The binder covered a mostly helical patch of arsenate reductase from Flavobacteriales, where a cluster of aromatic side chains lay among charged residues, most of them acidic. It was a minibinder of 90 residues and met this surface with its β-strands and nearby loops.

Target sequence: MILIYHDPNSIESIECLNILKKNKKKHKIVKYLENPPTENKLKKIVNKLDIRPYNLIKTEDSLWKEHYQEFVKNEGDFEDIEYIKVLTEFPQLIRTPIVVEGKKAVLCDPPEKVFSFINE

Starting binder: GKAPKLKGKILELTDKDGNKYIVPVKGEIIEESDDANKSKVKVRAYIIETGEKYSAIVNYNKAKKFMEEVFAQNSFDTVLELLKKFFAEN

Predicted structure:
Amino acid sequence: MILIYHDPNSIESIECLNILKKNKKKHKIVKYLENPPTENKLKKIVNKLDIRPYNLIKTEDSLWKEHYQEFVKNEGDFEDIEYIKVLTEFPQLIRTPIVVEGKKAVLCDPPEKVFSFINE
Amino acid sequence: GKAPKLKGKILELTDKDGNKYIVPVKGEIIEESDDANKSKVKVRAYIIETGEKYSAIVNYNKAKKFMEEVFAQNSFDTVLELLKKFFAEN
Repeated sequence: MILIYHDPNSIESIECLNILKKNKKKHKIVKYLENPPTENKLKKIVNKLDIRPYNLIKTEDSLWKEHYQEFVKNEGDFEDIEYIKVLTEFPQLIRTPIVVEGKKAVLCDPPEKVFSFINE
Repeated sequence: GKAPKLKGKILELTDKDGNKYIVPVKGEIIEESDDANKSKVKVRAYIIETGEKYSAIVNYNKAKKFMEEVFAQNSFDTVLELLKKFFAEN
């Protein structure tokens, strides 16, 4: 089962979802803005993505700029768990779309990266 | 040798009324010395919900002691008292 962490207000996320639909790939939409992922869920996601939690943060978002930008000069200023906690508290800061199938996860920005779940 | 870097923490605290607060606390070494009492650390704290910001420059040992004491707390009321006391003195 393909899961897509989808932001309905993001052009990239909309395009990613449309690629799945156009190619008739069975999928489930994760409404993470309404039901934020837990710390354990996010830890598993960043591990599957093979990235540091800091790199999952939308640092261009106004919430990040207002409250965190002055404190976080680089990802080493805080332990990785602190960034996970920020994302659970403010799920709007999670970079999306994230597509997950089993052990595979891809941050589909640009949206064309979703073809790795299609072109097998 | 050199004193270890001071990792910050983003505190998630609750006051006596059940209100939640997010308080980033960071200590940045701005002048290094082999003597920790001569190293200078810029200690900052920010209460996101109120907008209150705190900043002071202290030696490494004072910064470490303060941060360890604050990071052990779960009560916003206690942390606020610690912030006001520390930053009024420095």

Each candidate added one mutation to the best design so far, and only an improvement was carried forward. All structures and outcomes here came from computer prediction, and none was measured in an experiment.

The first candidate carried I10K. In the binder's first strand, Ile10 rested against the target's Tyr68, Phe78 and Glu82, and its backbone formed a hydrogen bond with Glu82. When binding was evaluated, the mutation was predicted to hurt it severely. The complex could no longer be modelled with confidence, so no new contacts could be read. Most likely, a charged amine was too costly to bury beside aromatic rings, even with a glutamate nearby.

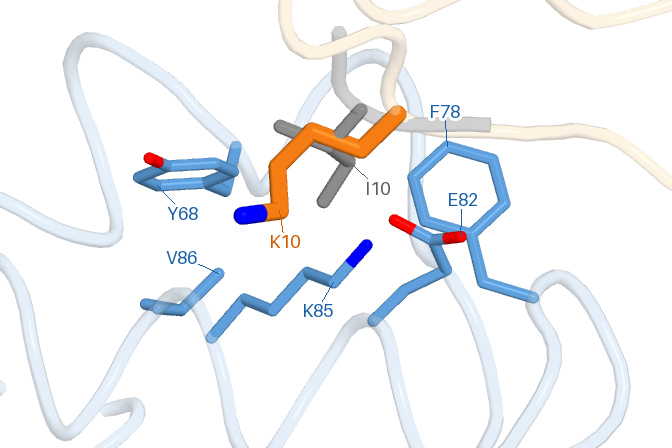
I10K is shown with target residues Tyr68, Phe78, Glu82, Lys85 and Val86, with the old side chain in gray, the new one in orange and the target's residues in blue. Each close-up shows one of several predicted models, with close polar atoms joined by dashes; only those that persist from model to model count as bonds in the text.

I22R changed the binder's second strand, where Ile22 lay against the target's Glu89 and Phe90. Compared with the starting design, its predicted binding was judged worse. Arg22 kept those contacts and added a salt bridge to Glu89, while the binder's Ile10 lost its packing against the target's Glu82. The new charge pair apparently did not repay the loss of a compact, hydrophobic side chain.

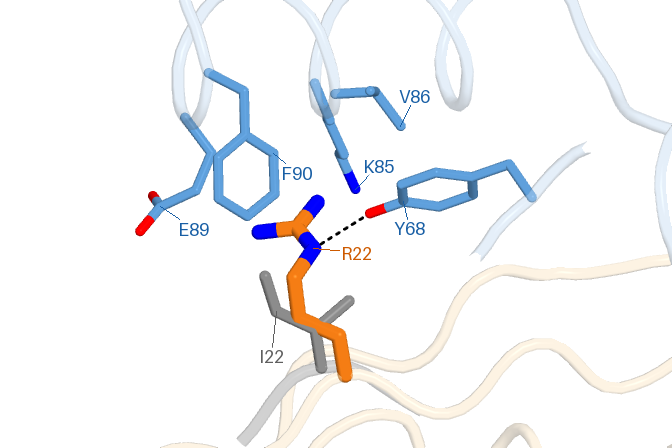
I22R is shown with the target's Tyr68, Lys85, Val86, Glu89 and Phe90.

I22Y replaced the same isoleucine, beside the target's Glu89 and Phe90, with an aromatic residue. This candidate's computed affinity seemed far lower than that of the starting design. No reliable bound arrangement emerged, so the cause was uncertain, but a large, rigid ring may not have fitted the space that isoleucine occupied.

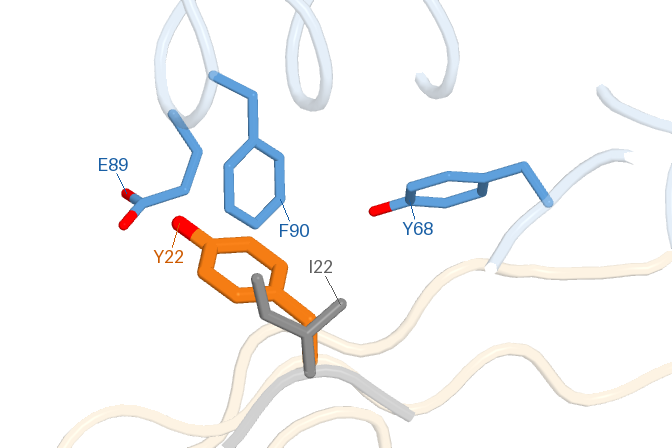
I22Y is shown with the target's Tyr68, Glu89 and Phe90.

I48V trimmed one carbon from Ile48, a binder loop residue that touched the target's His67 and Tyr68. With this mutation, predicted binding went down. Val48 still met His67 but no longer reached Tyr68, which suggested that side-chain length mattered here.

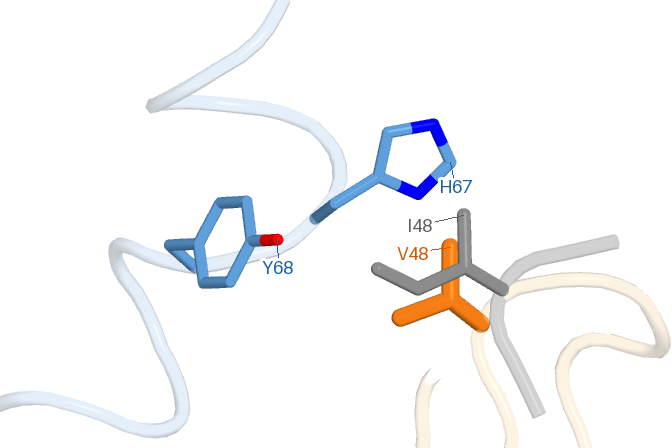
I48V is shown beside the target's His67 and Tyr68.

I22K put a flexible, positive side chain where the binder's Ile22 met the target's Glu89 and Phe90. Given this mutation, the binder was expected to bind worse. Lys22 touched both residues without forming a salt bridge, and the binder's Ile10 again stopped packing against the target's Glu82. Together with arginine and tyrosine, this pointed to a preference for a compact hydrophobic residue, perhaps also because isoleucine's β-branched shape suits a strand.

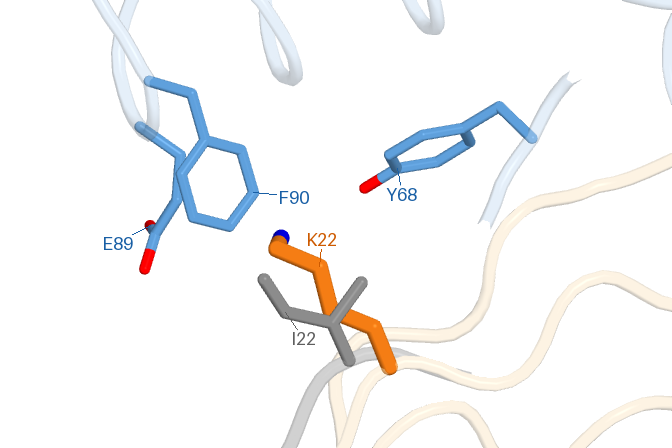
I22K is shown with the target's Tyr68, Glu89 and Phe90.

A45K enlarged Ala45, which sat in the binder's third strand and only grazed the target's Phe71. On evaluation, the mutation did great harm to predicted binding. Lys45 made the same marginal contact, so the interface contacts did not explain the result. Side chains alternate faces along a strand, and both neighbours faced the target, so the lysine may have disturbed the binder's own interior.

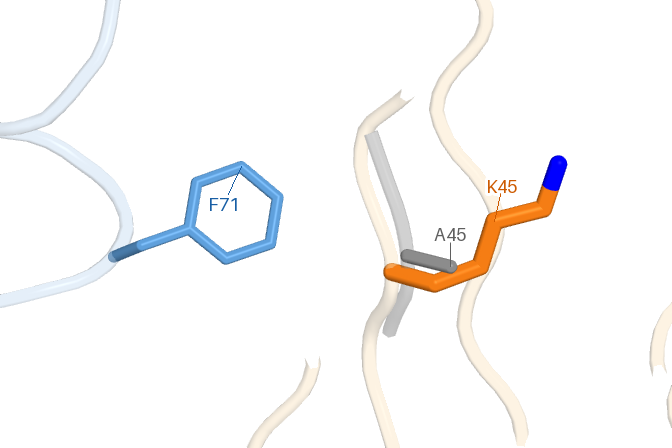
A45K is shown near the target's Phe71.

I48M placed a longer, unbranched side chain where the binder's Ile48 touched the target's His67 and Tyr68. Set against the starting design, its modelled binding was judged better, and it became the best design so far. Met48 retained both contacts and also reached the target's Phe90. This fitted the result with valine: the position seemed to reward a nonpolar chain that extended across more of the aromatic cluster.

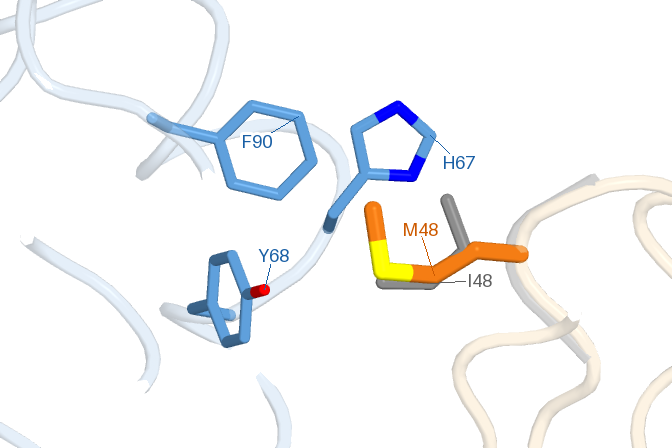
I48M is shown with the target's His67, Tyr68 and Phe90.

On the design carrying I48M, E12Q removed the charge of Glu12, a first-strand binder residue that brushed the target's Lys85. The predicted affinity appeared about the same, and the mutation was not kept. Gln12 made only faint contact with the target's Lys85 and Glu89, while a salt bridge from the binder's Lys20 to Glu89 disappeared. Any relief from repulsion near Glu89 was presumably small or offset by that loss.

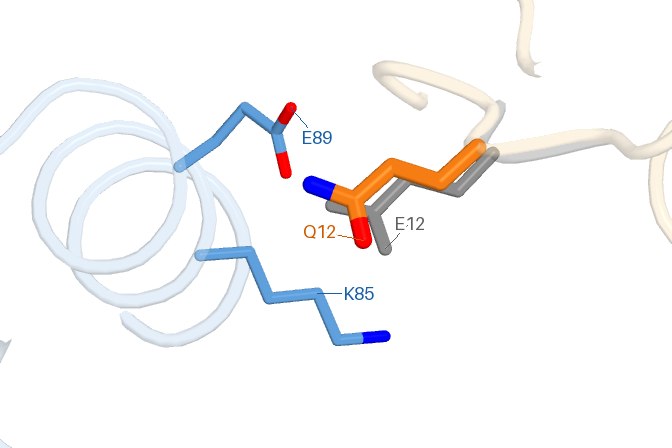
E12Q is shown with the target's Lys85 and Glu89.

S55E added a negative charge in the binder's fourth strand, where Ser55 had no consistent contact with the target. Once it was made, computed binding more or less stayed put. Glu55 found no stable partner either, probably because it lay outside the interface. The bridge between the binder's Lys20 and the target's Glu89 vanished again, hinting that it contributed little.

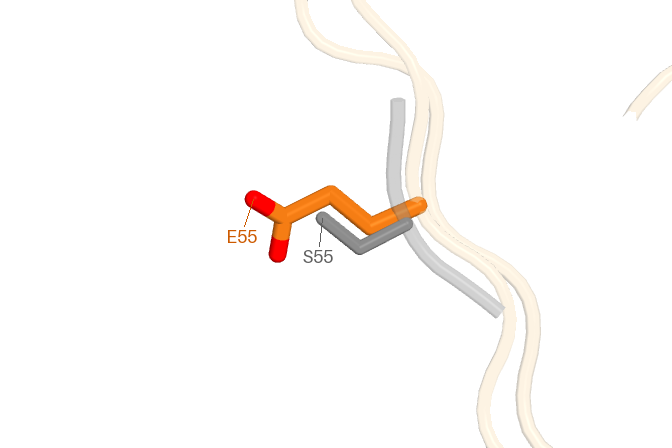
S55E is shown with no target residue close enough to be drawn.

K9N altered Lys9 in the binder's first strand, which lightly touched the target's Phe78 and Glu82. With asparagine there, the binder was predicted to bind worse. Asn9 kept those light contacts, while the binder's Lys7 gained a salt bridge to the target's Glu79 and the binder's Glu12 settled against the target's Lys85. These contacts did not account for the decline. Losing a positive charge near an acidic surface was one possible cause, and asparagine's weak preference for strands was another.

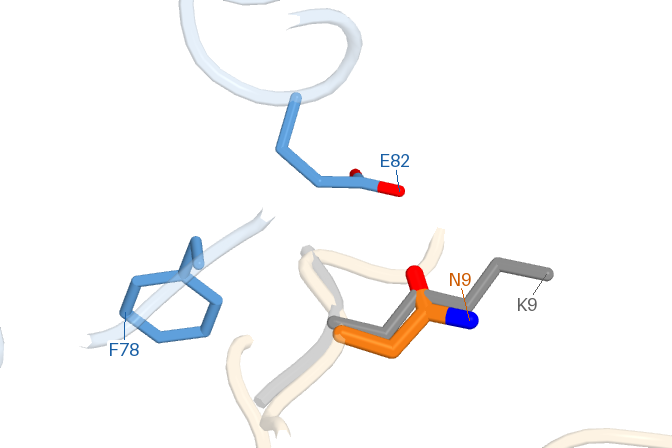
K9N is shown near the target's Phe78 and Glu82.

A45G removed the methyl group of the binder's Ala45, which was only just in contact with the target's Phe71. Binding was evaluated, and the mutation was predicted neither to help nor to hurt appreciably. Gly45 skimmed Phe71 just as alanine had. Taken with the lysine result, this suggested that the position needed to stay small but offered the target little directly.

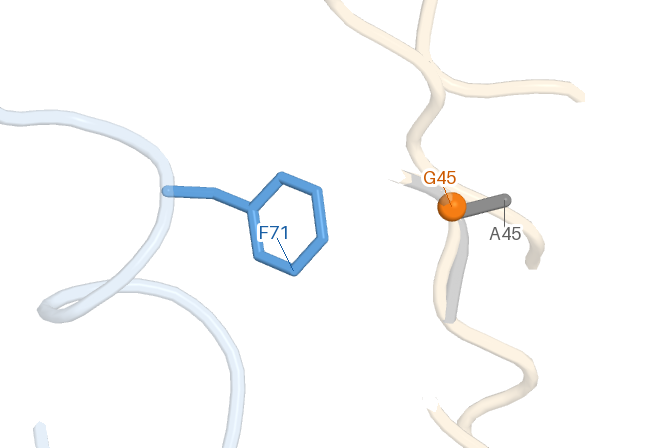
A45G is shown near the target's Phe71.

Y46Q replaced Tyr46 in the binder's third strand, which lay against the target's His67 and Phe71 and formed a hydrogen bond with His67. Against the best design so far, its predicted binding was judged far worse. Gln46 touched only Phe71, and the binder's Ile22 lost contact with the target's Phe90. Tyrosine probably served as an anchor, combining a broad ring with a well-placed polar group in a way that glutamine could not.

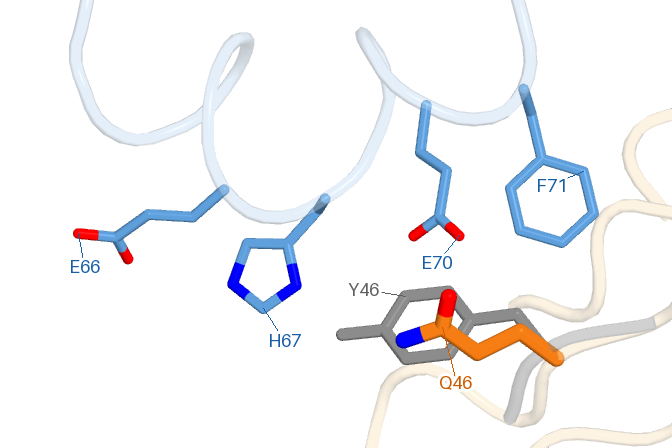
Y46Q is shown with the target's Glu66, His67, Glu70 and Phe71.

P24E put an acidic residue in the binder's second strand, where Pro24 rested on the target's Phe71. Its modelled affinity came out lower than that of the best design so far. Glu24 reached the target's Tyr68 as well as Phe71, but the binder's Arg44 lost its hydrogen bond to the backbone of the target's Glu70. Stripping water from a carboxylate among aromatic rings likely cost more than the added contact returned.

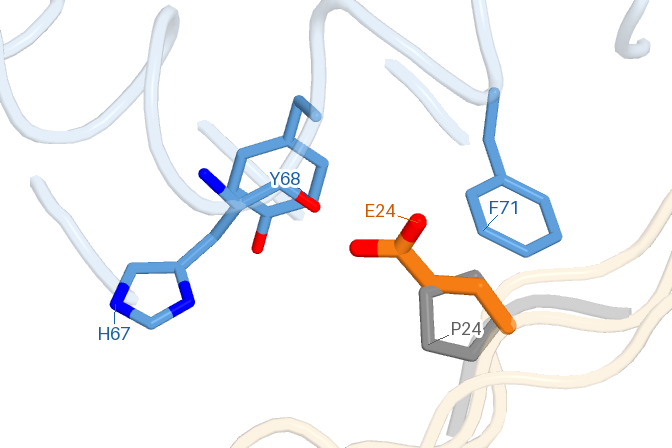
P24E is shown with the target's His67, Tyr68 and Phe71.

E12R reversed the charge of the binder's Glu12, which had only glancing contact with the target's Lys85. With this mutation, predicted binding went up, making E12R/I48M the best design so far. Arg12 formed salt bridges with the target's Glu82 and Glu89 and lay against Lys85 despite their like charges. Elsewhere, the binder's Ile10 lost its backbone hydrogen bond to Glu82, and its Lys20 and Ile22 lost their contacts with Glu89. Since neutral glutamine had made little difference, the gain probably came from the new charge pairs.

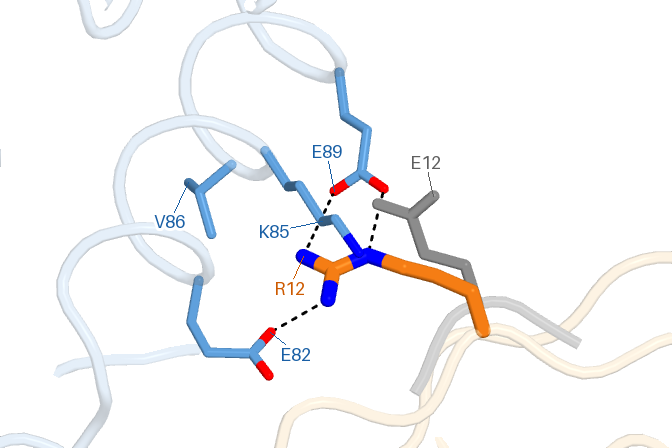
E12R is shown with the target's Glu82, Lys85, Val86 and Glu89.

R12F then exchanged that arginine, with its bridges to the target's Glu82 and Glu89, for an aromatic ring. Given phenylalanine, the binder was expected to bind far worse, so arginine stayed. Phe12 lay against the target's Lys85, Val86 and Glu89. The binder's Lys9 gained contact with Glu82, and its Ile10 recovered the hydrogen bond there and reached Val86, while its Arg44 stopped packing against the target's Glu70. Added packing apparently could not replace complementary charge on this polar stretch.

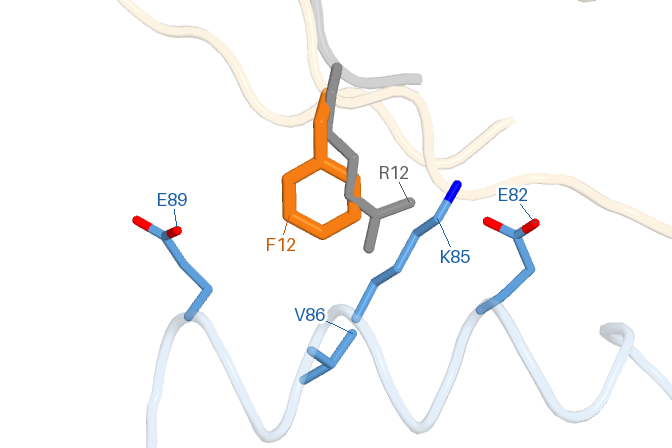
R12F is shown with the target's Glu82, Lys85, Val86 and Glu89.

P24I introduced a branched hydrophobic side chain where the binder's Pro24 touched only the target's Phe71. On evaluation, it helped predicted binding, and it was kept. Ile24 nestled against the target's Tyr68, Phe71 and Phe78. Glutamate had also removed the proline and extended the side chain, yet had fared worse, so the benefit most likely came from filling this aromatic site with nonpolar surface.

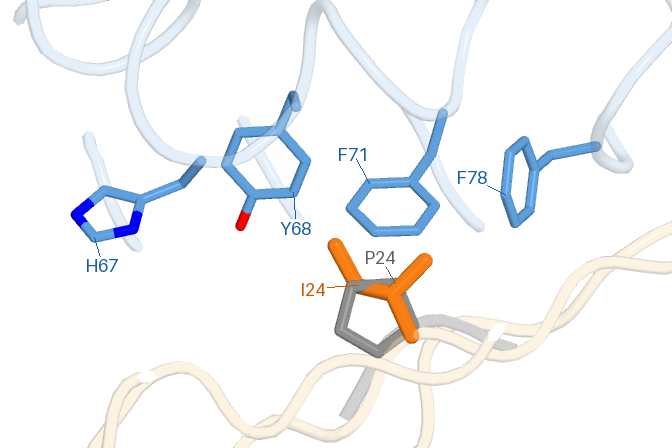
P24I is shown with the target's His67, Tyr68, Phe71 and Phe78.

R44Q changed Arg44 in the binder's third strand, which lay against the target's Glu70 and Phe71, forming a salt bridge with Glu70 and a hydrogen bond to its backbone. Compared with the best design so far, its computed binding was judged roughly equivalent, and arginine was retained. Gln44 kept only the Phe71 contact, and the binder's Lys26 stopped packing against the target's Asp77. The polar links to Glu70 seemed to add little, perhaps because water competed for them.

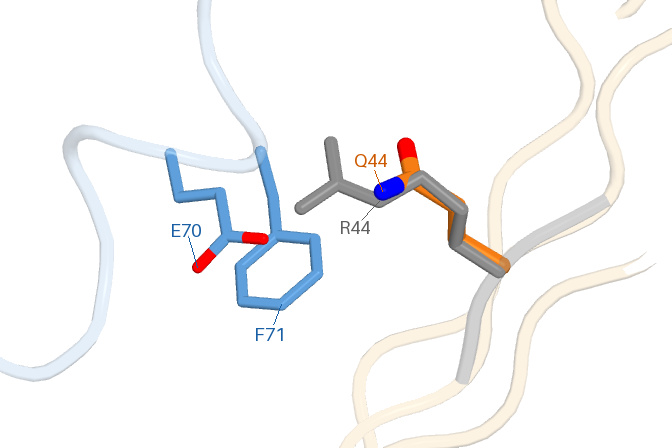
R44Q is shown with the target's Glu70 and Phe71.

The best design overall was E12R/P24I/I48M. It was predicted to bind far better than the starting binder, and its interface was modelled with confidence.

Final binder: GKAPKLKGKILRLTDKDGNKYIVIVKGEIIEESDDANKSKVKVRAYIMETGEKYSAIVNYNKAKKFMEEVFAQNSFDTVLELLKKFFAEN

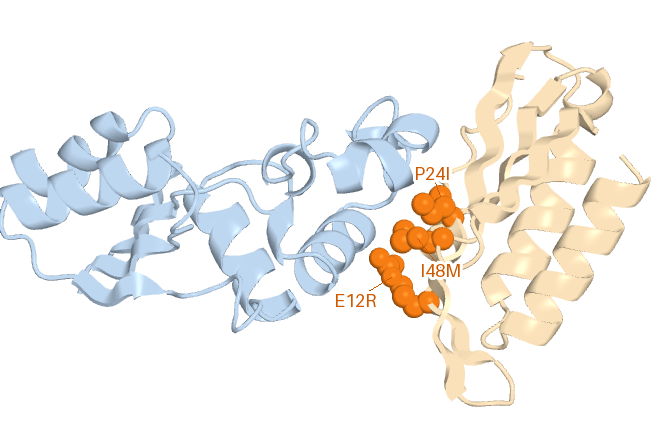
The whole final complex is shown with the target in pale blue, the binder in pale orange and the side chains that differ from the start as orange spheres.

Against this target, the predictions favored well-fitted hydrophobic side chains over the cluster formed by its His67, Tyr68, Phe71, Phe78 and Phe90. On the binder, that meant isoleucine at positions 10, 22 and 24, the reach of methionine at 48, and tyrosine at 46 for both ring contact and a hydrogen bond. They also favored arginine at binder position 12, where it paired with the target's Glu82 and Glu89. The binder's Lys7, Gly8, Lys26 and Lys53 made further polar contacts whose worth went untested, while its Arg44 and Ser55 each tolerated the replacement tried.

The predictions argued against the charged residues tried at binder positions 10, 22 and 24, a bulky ring at 22, a shorter chain at 48 and a long, charged one at 45. They also disfavored giving up the ring at 46 or the positive side chains at 9 and 12. Extra contacts alone were a poor guide: predicted binding improved where they also matched the local chemistry, with nonpolar groups on the aromatic rings and positive charge between the glutamates.